Substitutions in a minibinder against RecO

The target was the DNA repair protein RecO.

Target sequence: MESWRDHGIVLAVRAHGEGGAVVSVLTETYGRHAGYVRGAGSSRLRGILEPGNLVQVEWRSRVADQLGSFAIEPERAITGPLLSDPLKLAALTSACALCDFALPEREAHPGLFHGLLALLDTMGNDDIWGAAYVMWEIAFMRELGFGLDFSRCVAGGDSNRLAYISPKSGRAVSVDAAAPYKEKLLPLPGFLKSPGLDGAGEAGMDDVLTGLKMNAYFLEHWVFVHHSRGLPEPRLILQDRFDRLGRAA

Starting binder sequence: LKRTPKLEGLSPKERREELMRRAAIYIRLKKAMIEILESMESNFPEMIKINKNEIKYYKKEYKRLAQ

This is the structural model for those sequences.
Amino acid sequence: MESWRDHGIVLAVRAHGEGGAVVSVLTETYGRHAGYVRGAGSSRLRGILEPGNLVQVEWRSRVADQLGSFAIEPERAITGPLLSDPLKLAALTSACALCDFALPEREAHPGLFHGLLALLDTMGNDDIWGAAYVMWEIAFMRELGFGLDFSRCVAGGDSNRLAYISPKSGRAVSVDAAAPYKEKLLPLPGFLKSPGLDGAGEAGMDDVLTGLKMNAYFLEHWVFVHHSRGLPEPRLILQDRFDRLGRAA
Amino acid sequence: LKRTPKLEGLSPKERREELMRRAAIYIRLKKAMIEILESMESNFPEMIKINKNEIKYYKKEYKRLAQ
Repeated sequence: MESWRDHGIVLAVRAHGEGGAVVSVLTETYGRHAGYVRGAGSSRLRGILEPGNLVQVEWRSRVADQLGSFAIEPERAITGPLLSDPLKLAALTSACALCDFALPEREAHPGLFHGLLALLDTMGNDDIWGAAYVMWEIAFMRELGFGLDFSRCVAGGDSNRLAYISPKSGRAVSVDAAAPYKEKLLPLPGFLKSPGLDGAGEAGMDDVLTGLKMNAYFLEHWVFVHHSRGLPEPRLILQDRFDRLGRAA
Repeated sequence: LKRTPKLEGLSPKERREELMRRAAIYIRLKKAMIEILESMESNFPEMIKINKNEIKYYKKEYKRLAQ
């Protein structure tokens, strides 16, 4: 008999069998872990088993490498206040899916656990949450070994005037060095540009979309390079929603 | 979450007020980012330093715009 008890952030819930579900959680100390939850559709569990909620989880299995089962208790209902904002809900679902698809099973990542909770805490701030999501994705990629570099101009330009990033290297490029190669570079959103540049410090919908497009390139080509379907669908949905809002304006 | 208003067409007073608003929002964003990076317990000293320096820049800009 193998067992543990931990804090977990629900990442995904997939209906399975008679009234149950296979639930994926990101735990503080036991990594990303799946388990079967009996009665997952019950009135007690439906509101608890939503991506982004913090739960107490107990896992039990006869054999360590089997699916096993979860006993779930609520700890903090994070998602309820967000359900009325479809864009915030899409971002939360996307962050959970990135963790669920990119993380090796049962490998401890306590930093990602705490970082995801910190991101979810920003969702209450209407002014900054979209840019915070983009910045969280950058930190997520770096935690997985795919760090972008915003400290210097990779092309020898003025490192106080960074406005682009090279898709080849993941390193920032200054306005002056970018001029002959603009179509080969990705633009930085305003909140990643060096202060003083045109648009610097902006964090509205257009800047969030710019950041999402930038991160989508590196997520697809670096993190999910061997994933046959590319980016997880919830991440594509998030970007599509921002893209449609930008065009409608 | 909204589009950033354009500066073109604003009076000098309206432009100053909008730039102060942007600085305040950016300071809040950078503080939130430092909290996220510190929560991840991975070594992000360069990103944290960049965010702290930008907070200093925008705090100075806010004070300048306020008088």

All structures and effects on binding described here were computed, not measured, and may be mistaken.

1. The first variant changed the binder's leucine 29 to proline, glutamate 41 to arginine and glutamate 46 to arginine. Leu29, in helix 1, had rested against target Ile128, Ala131 and Phe191, while the glutamates made little contact. Predicted affinity decreased, and the starting design remained the parent sequence. The binder docked differently, with Pro29 against target His114, Leu117 and Ala118, and Arg41 hydrogen-bonded to the target backbone at Phe150 and Phe191. Proline lacks the amide hydrogen a helix relies on and may have distorted helix 1.

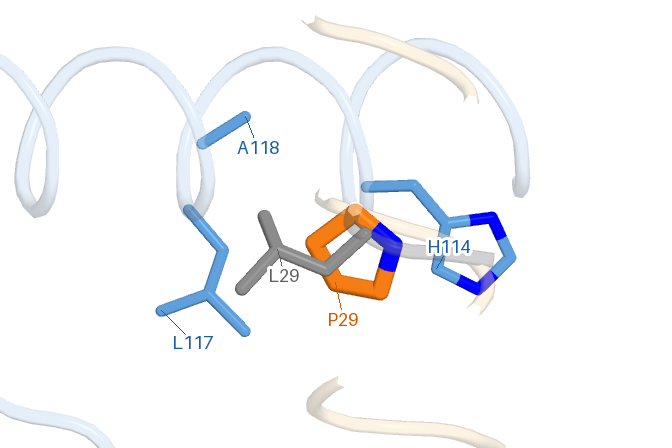
Leucine 29 to proline near target His114, Leu117 and Ala118, with the old binder overlaid on the new pose (old side chain gray, new orange, target residues blue). Only one of the repeated predictions is pictured each time, with dashes for its possible hydrogen bonds; only those that persist from model to model count as bonds in the text.

2. Next came arginine 22 to glutamine and serine 39 to asparagine in helix 1, with methionine 40 to phenylalanine in the following loop. Arg22 had formed a salt bridge with target Glu202, Ser39 had touched target His114, and Met40 had lain against target Gly111, Leu112 and Ala139. Predicted affinity increased, and this variant became the parent sequence. The salt bridge disappeared, but Asn39 added target Gly115, and Phe40 added target Gly115, Trp136 and Glu143. The ring plausibly filled the space beside the glycines better, although its contribution was not isolated.

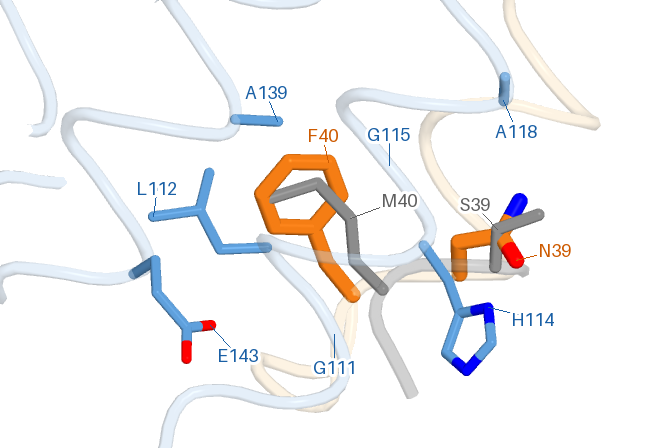
Methionine 40 to phenylalanine and serine 39 to asparagine, beside target Gly111, Leu112, His114, Gly115 and Ala139.

3. Arginine 3 to asparagine was paired with isoleucine 36 to glutamate. Arg3, in the N-terminal loop, had made a salt bridge to target Asp206 and a hydrogen bond to the backbone of target Gly246. Ile36, in helix 1, had nestled against target Ala118, Ala132 and Trp136. The pair was predicted to be strongly deleterious. The binder could no longer be placed reliably, perhaps because it lost an ion pair while presenting a charge to a hydrophobic patch.

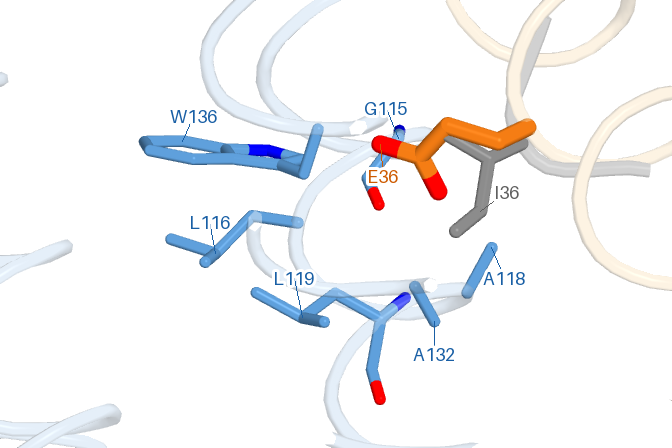
Isoleucine 36 to glutamate, overlaid on the parent's pose near target Ala118, Leu119, Ala132 and Trp136.

4. This variant combined tyrosine 26 to histidine, asparagine 39 to threonine and, in helix 2, isoleucine 50 to phenylalanine. On the target, Tyr26 had touched Gly201 and Glu202, Asn39 had met His114 and Gly115, and Ile50 had met Ser151. Predicted affinity was essentially unchanged, and the parent sequence was kept. His26 and Thr39 hydrogen-bonded to the target backbone, and Phe50 reached target Pro195. Losses elsewhere, including binder Lys2's backbone bond to target Met205, may have offset these gains.

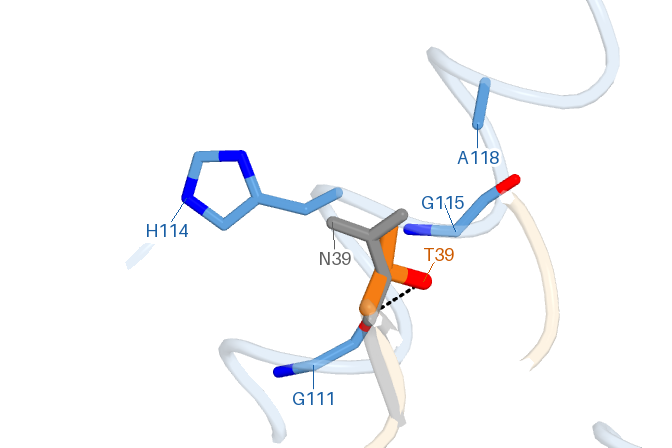
Asparagine 39 to threonine, with target Gly111, His114, Gly115 and Ala118.

5. Asparagine 39 to valine, phenylalanine 40 to tyrosine and phenylalanine 44 to histidine clustered around the loop between the helices. Asn39 had touched target His114 and Gly115, Phe40 the patch around target Trp136, and Phe44 target Ala139 and Arg142. Predicted affinity decreased sharply. Although His44 hydrogen-bonded to target Arg142, Val39 lost target Gly115 and Tyr40 lost target Trp136. Tyrosine's hydroxyl may have been hard to accommodate in this largely nonpolar site.

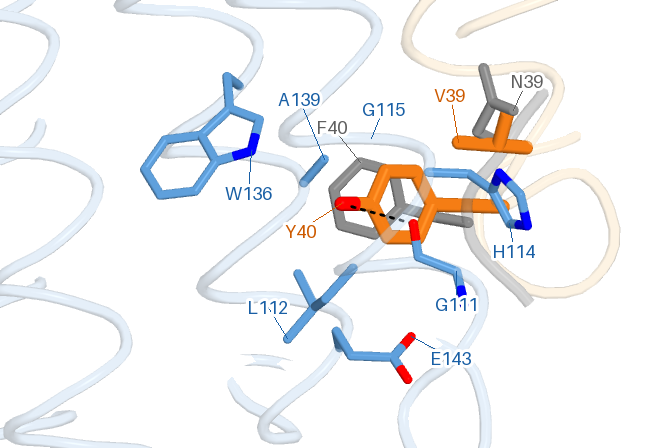
Phenylalanine 40 to tyrosine and asparagine 39 to valine, near target His114, Gly115, Trp136 and Ala139.

6. Lysine 2 to histidine accompanied phenylalanine 44 to glutamine. Lys2 had shared a backbone hydrogen bond with target Met205, and Phe44 had leaned on target Ala139 and Arg142. The combination was predicted to be neutral and was not retained. His2 preserved the bond, which needs no particular side chain, and Gln44 still met target Arg142, suggesting that position 44 did not require a ring.

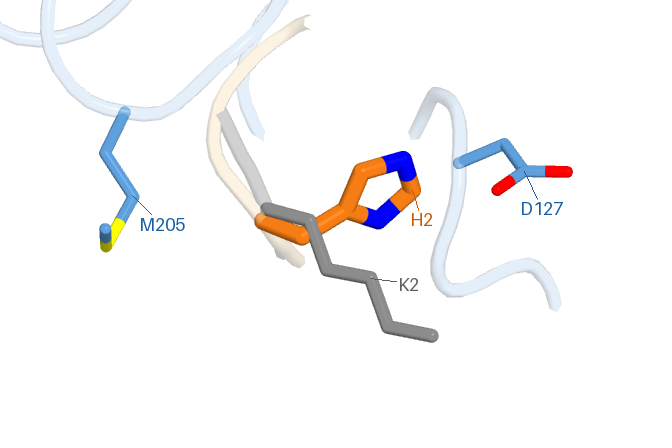
Lysine 2 to histidine, with target Asp127 and Met205.

7. The substitutions here were phenylalanine 44 to leucine, glutamate 46 to lysine and isoleucine 50 to leucine. Phe44 had contacted target Ala139 and Arg142, while Glu46 and Ile50, both in helix 2, had touched target Ser151. A large decrease in predicted affinity followed. None of the new residues held a steady contact, so this stretch may have shifted away from the target. Even exchanges between hydrophobic residues alter shape.

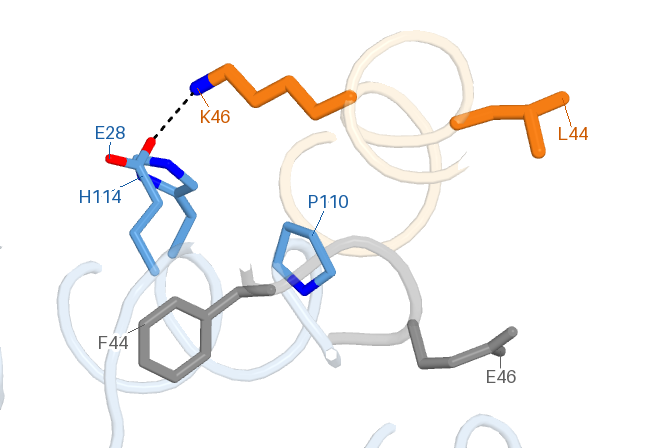
Glutamate 46 to lysine and phenylalanine 44 to leucine, with target Glu28, Pro110 and His114 and the old binder overlaid on the new pose.

8. Arginine 3 to lysine was tried with isoleucine 36 to valine. Arg3 had bonded to target Asp206 and Gly246, and Ile36 had sat against target Ala118, Ala132 and Trp136. Together they were predicted to be highly deleterious. Lys3 only grazed the target, and Val36 lost target Ala132. Lysine keeps the charge but lacks arginine's branched hydrogen-bonding group, and valine is a carbon short of isoleucine. Either difference could have mattered.

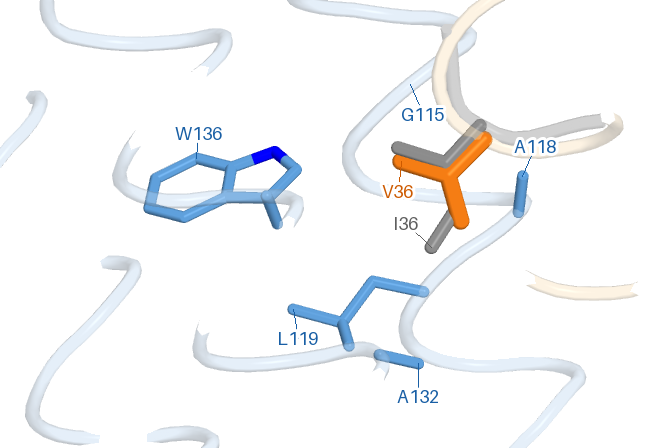
Isoleucine 36 to valine, among target Ala118, Leu119, Ala132 and Trp136.

9. This variant carried leucine 37 to isoleucine, glutamate 41 to valine and tyrosine 58 to leucine. Leu37 in helix 1 had touched target Met135, Glu41 in the loop had met target Pro110, and Tyr58 in helix 2 had brushed target Ala200 and Gly201. Predicted affinity decreased steeply. Ile37 and Val41 kept their partners, but Leu58 had none, and binder Ile50 and Tyr57 lost target Ser151 and Pro195. Helix 2 may have loosened.

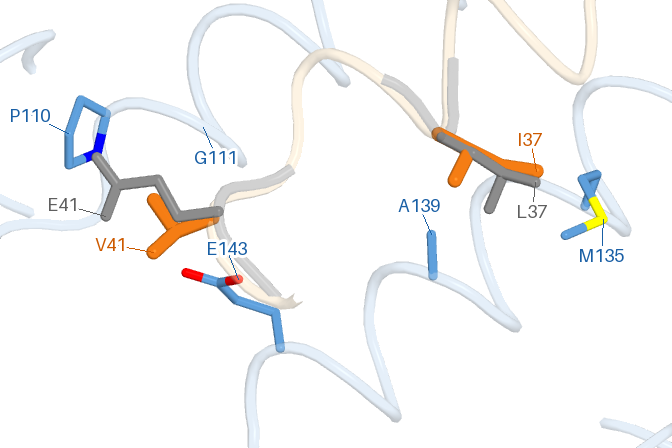
Glutamate 41 to valine and leucine 37 to isoleucine, near target Pro110 and Met135.

10. Lysine 30 to leucine came with tyrosine 58 to glutamine. Lys30, in helix 1, had hydrogen-bonded to the backbone of target Phe191, and Tyr58 had skimmed target Ala200 and Gly201. The variant was predicted to be deleterious. Neither replacement engaged the target consistently. Leucine's side chain cannot hydrogen-bond and glutamine offers less packing surface than a ring, so either could have contributed.

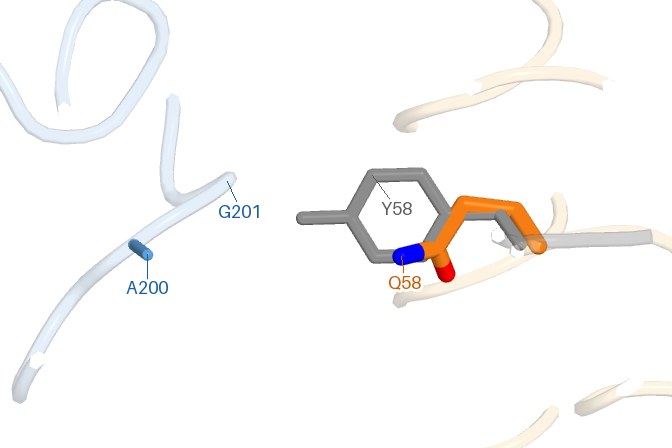
Tyrosine 58 to glutamine, beside target Ala200 and Gly201.

11. Arginine 3 to methionine was combined with tyrosine 57 to valine. Arg3 had engaged target Asp206 and Gly246, while Tyr57, in helix 2, had lain against target Pro195. Predicted affinity decreased. Neither new residue kept a stable contact, probably because methionine cannot form the salt bridge and valine lacks the reach and flat face that suit packing against proline.

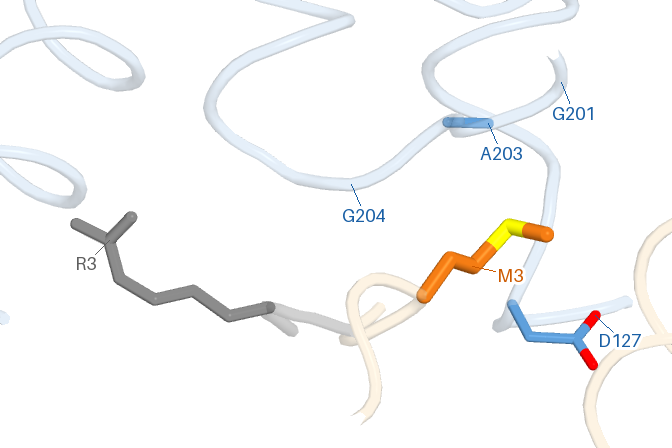
Arginine 3 to methionine, with target Asp127, Gly201, Ala203 and Gly204 and the old binder overlaid on the new pose.

12. Lysine 30 to glutamate, phenylalanine 44 to aspartate and isoleucine 50 to methionine were made together. Their target partners had been, respectively, the Phe191 backbone, Ala139 with Arg142, and Ser151. The set was predicted to be neutral, so the parent sequence stood. Glu30 scarcely reached target Phe191, but Asp44 formed a salt bridge with target Arg142 and Met50 met target Phe150. The Lys30 hydrogen bond was apparently either dispensable or compensated for.

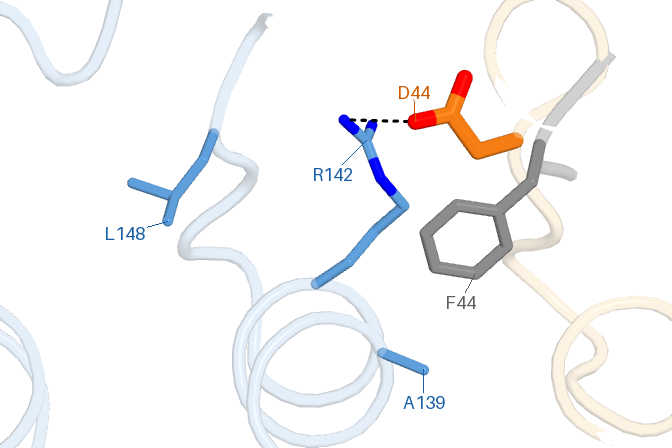
Phenylalanine 44 to aspartate, with target Ala139, Arg142 and Leu148.

13. Arginine 28 to lysine was paired with tyrosine 58 to tryptophan. Arg28, in helix 1, had formed a salt bridge with target Asp127, and Tyr58 had lightly touched target Ala200 and Gly201. The pair was predicted to be beneficial and entered the parent sequence. Lys28 gave up the salt bridge, while Trp58 settled against target Ala200 and binder Met47 gained target Ile138. Better packing by the larger ring is a plausible reason, though the substitutions were not tested separately.

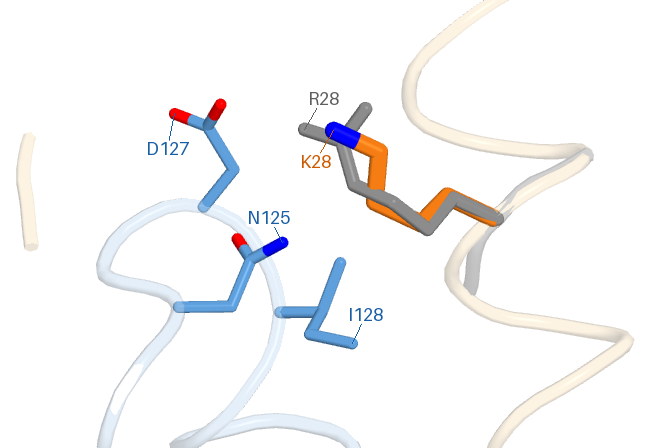
Arginine 28 to lysine, near target Asn125, Asp127 and Ile128.

14. The new parent sequence received isoleucine 25 to arginine and glutamate 41 to leucine. Ile25, in helix 1, had touched target Asp127, and Glu41 had touched target Pro110. Predicted affinity decreased greatly. Both contacts survived and Leu41 added target Gly111, while binder Asn39 and Met47 lost target Gly115 and Ile138. These modest shifts did not explain so large an effect.

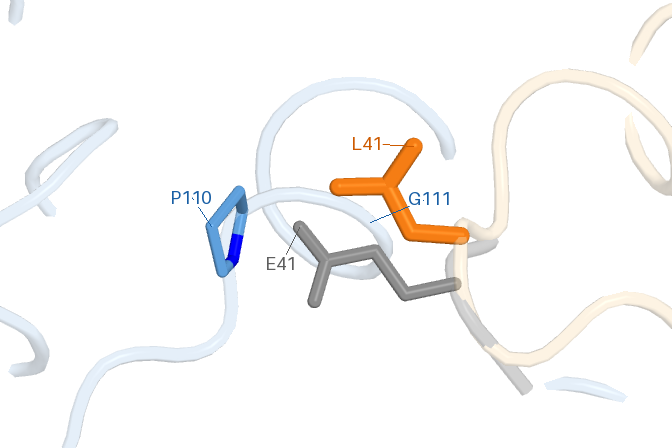
Glutamate 41 to leucine, beside target Pro110 and Gly111.

15. Isoleucine 25 to glutamine was tested alongside asparagine 51 to leucine. Ile25 had rested on target Asp127, whereas Asn51, in helix 2, had no regular target partner. Predicted affinity stayed about level, and neither substitution was kept. Gln25 still met target Asp127 and Leu51 remained unengaged, suggesting that position 25 could accept at least one polar side chain.

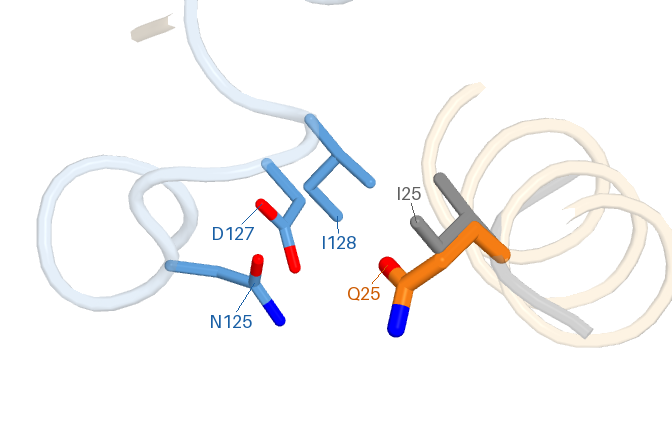
Isoleucine 25 to glutamine, with target Asn125, Asp127 and Ile128.

16. This variant joined leucine 1 to phenylalanine, leucine 29 to valine and isoleucine 50 to valine. Leu1 had contacted target Met205, Val208 and Phe242; Leu29, target Ile128, Ala131 and Phe191; and Ile50, target Ser151. The result was predicted to be neutral, leaving the parent sequence in place. Phe1 spread onto further target residues, including Trp129, while Val29 traded target Ala131 and Phe191 for Ala203, and Val50 lost contact. Gains and losses may have cancelled.

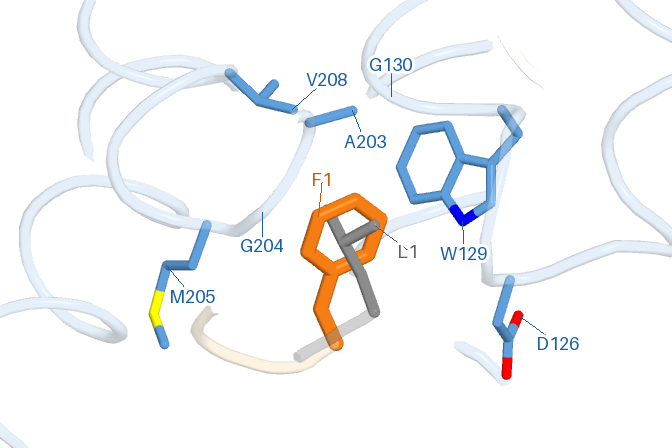
Leucine 1 to phenylalanine, near target Trp129, Gly130, Met205 and Val208.

17. Arginine 3 to leucine, methionine 47 to alanine and tyrosine 57 to tryptophan came next. Arg3 had bonded to target Asp206 and the backbone of target Leu245 and Gly246. In helix 2, Met47 had lain against target Met135, Ile138 and Phe150, and Tyr57 against target Pro195. The variant was predicted to be severely deleterious. Trp57 kept its partner, but Leu3 moved to target Asp127 and Ala203, and Ala47 lost contact. Removing both a polar anchor and hydrophobic packing probably accounted for the decrease.

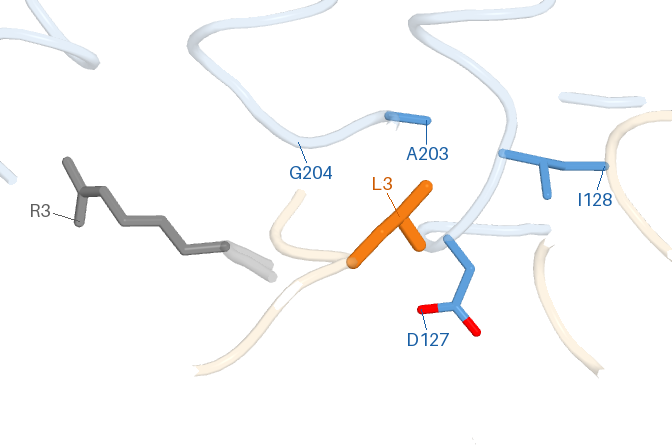
Arginine 3 to leucine, with target Asp127 and Ala203 and the old binder overlaid on the new pose.

18. Isoleucine 25 to asparagine accompanied phenylalanine 40 to tyrosine. Ile25 had touched target Asp127, and Phe40 had covered a target patch including Gly115, Trp136 and Ala139. Predicted affinity decreased sharply. Asn25 kept its contact, but Tyr40 lost target Gly115 and Trp136, and binder Ile36 lost target Leu119 and Trp136. As in variant 5, the hydroxyl may have unseated the ring, although tyrosine was never tested alone.

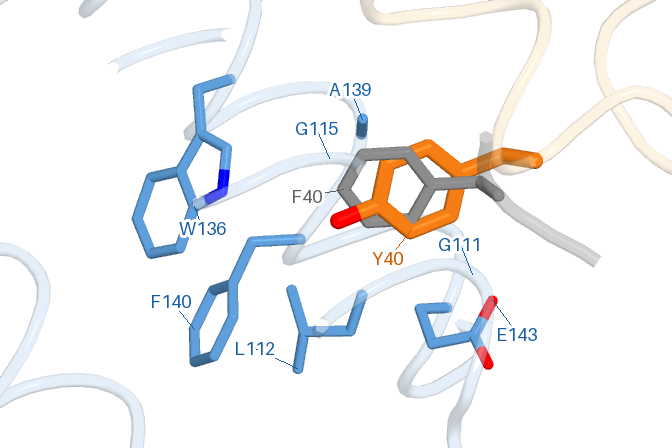
Phenylalanine 40 to tyrosine, among target Gly111, Leu112, Gly115, Trp136 and Ala139.

The best design was variant 13, with a confidently modelled interface and a predicted affinity far above that of the start. It carried arginine 22 to glutamine, arginine 28 to lysine, serine 39 to asparagine, methionine 40 to phenylalanine and tyrosine 58 to tryptophan.

Final binder sequence: LKRTPKLEGLSPKERREELMRQAAIYIKLKKAMIEILENFESNFPEMIKINKNEIKYWKKEYKRLAQ

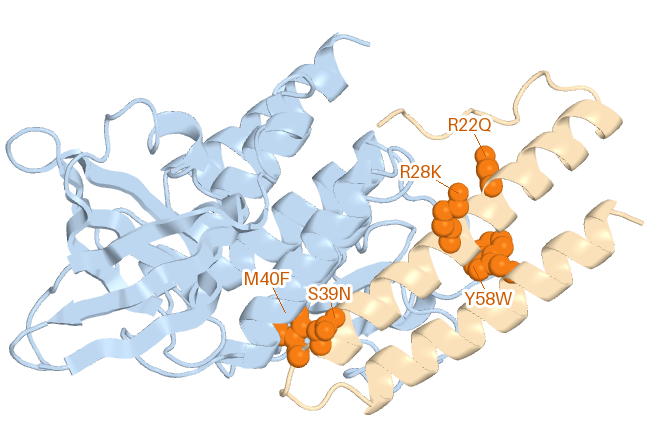
The final complex, with the target pale blue, the binder pale orange and side chains that differ from the start as orange spheres.

The predictions favored a hydrophobic binder face, made of Leu29, Met33, Ile36, Leu37, Phe40 and Met47, laid mainly against RecO's helices. Around target Trp136, they preferred phenylalanine at binder position 40 and isoleucine at 36. They also favored arginine at position 3, linking target Asp206 to the backbone near target Gly246, and aromatic residues at 57 and 58 against target Pro195 and Ala200, with tryptophan at 58 in the best design.

Other binder positions were more permissive. Position 44 accepted glutamine or aspartate in variants that kept contact with target Arg142, and positions 1, 2, 26, 39 and 50 tolerated some change. The salt bridges from positions 22 and 28 could be given up.

The predictions argued against proline within helix 1, any tested replacement of Arg3, a charged or smaller residue at 36, tyrosine at 40, and substitutions that stripped helix 2 of its contacts. Every variant replacing binder Glu41 also fared worse, for no clear structural reason. Because substitutions always came in groups, each of these preferences remains an inference.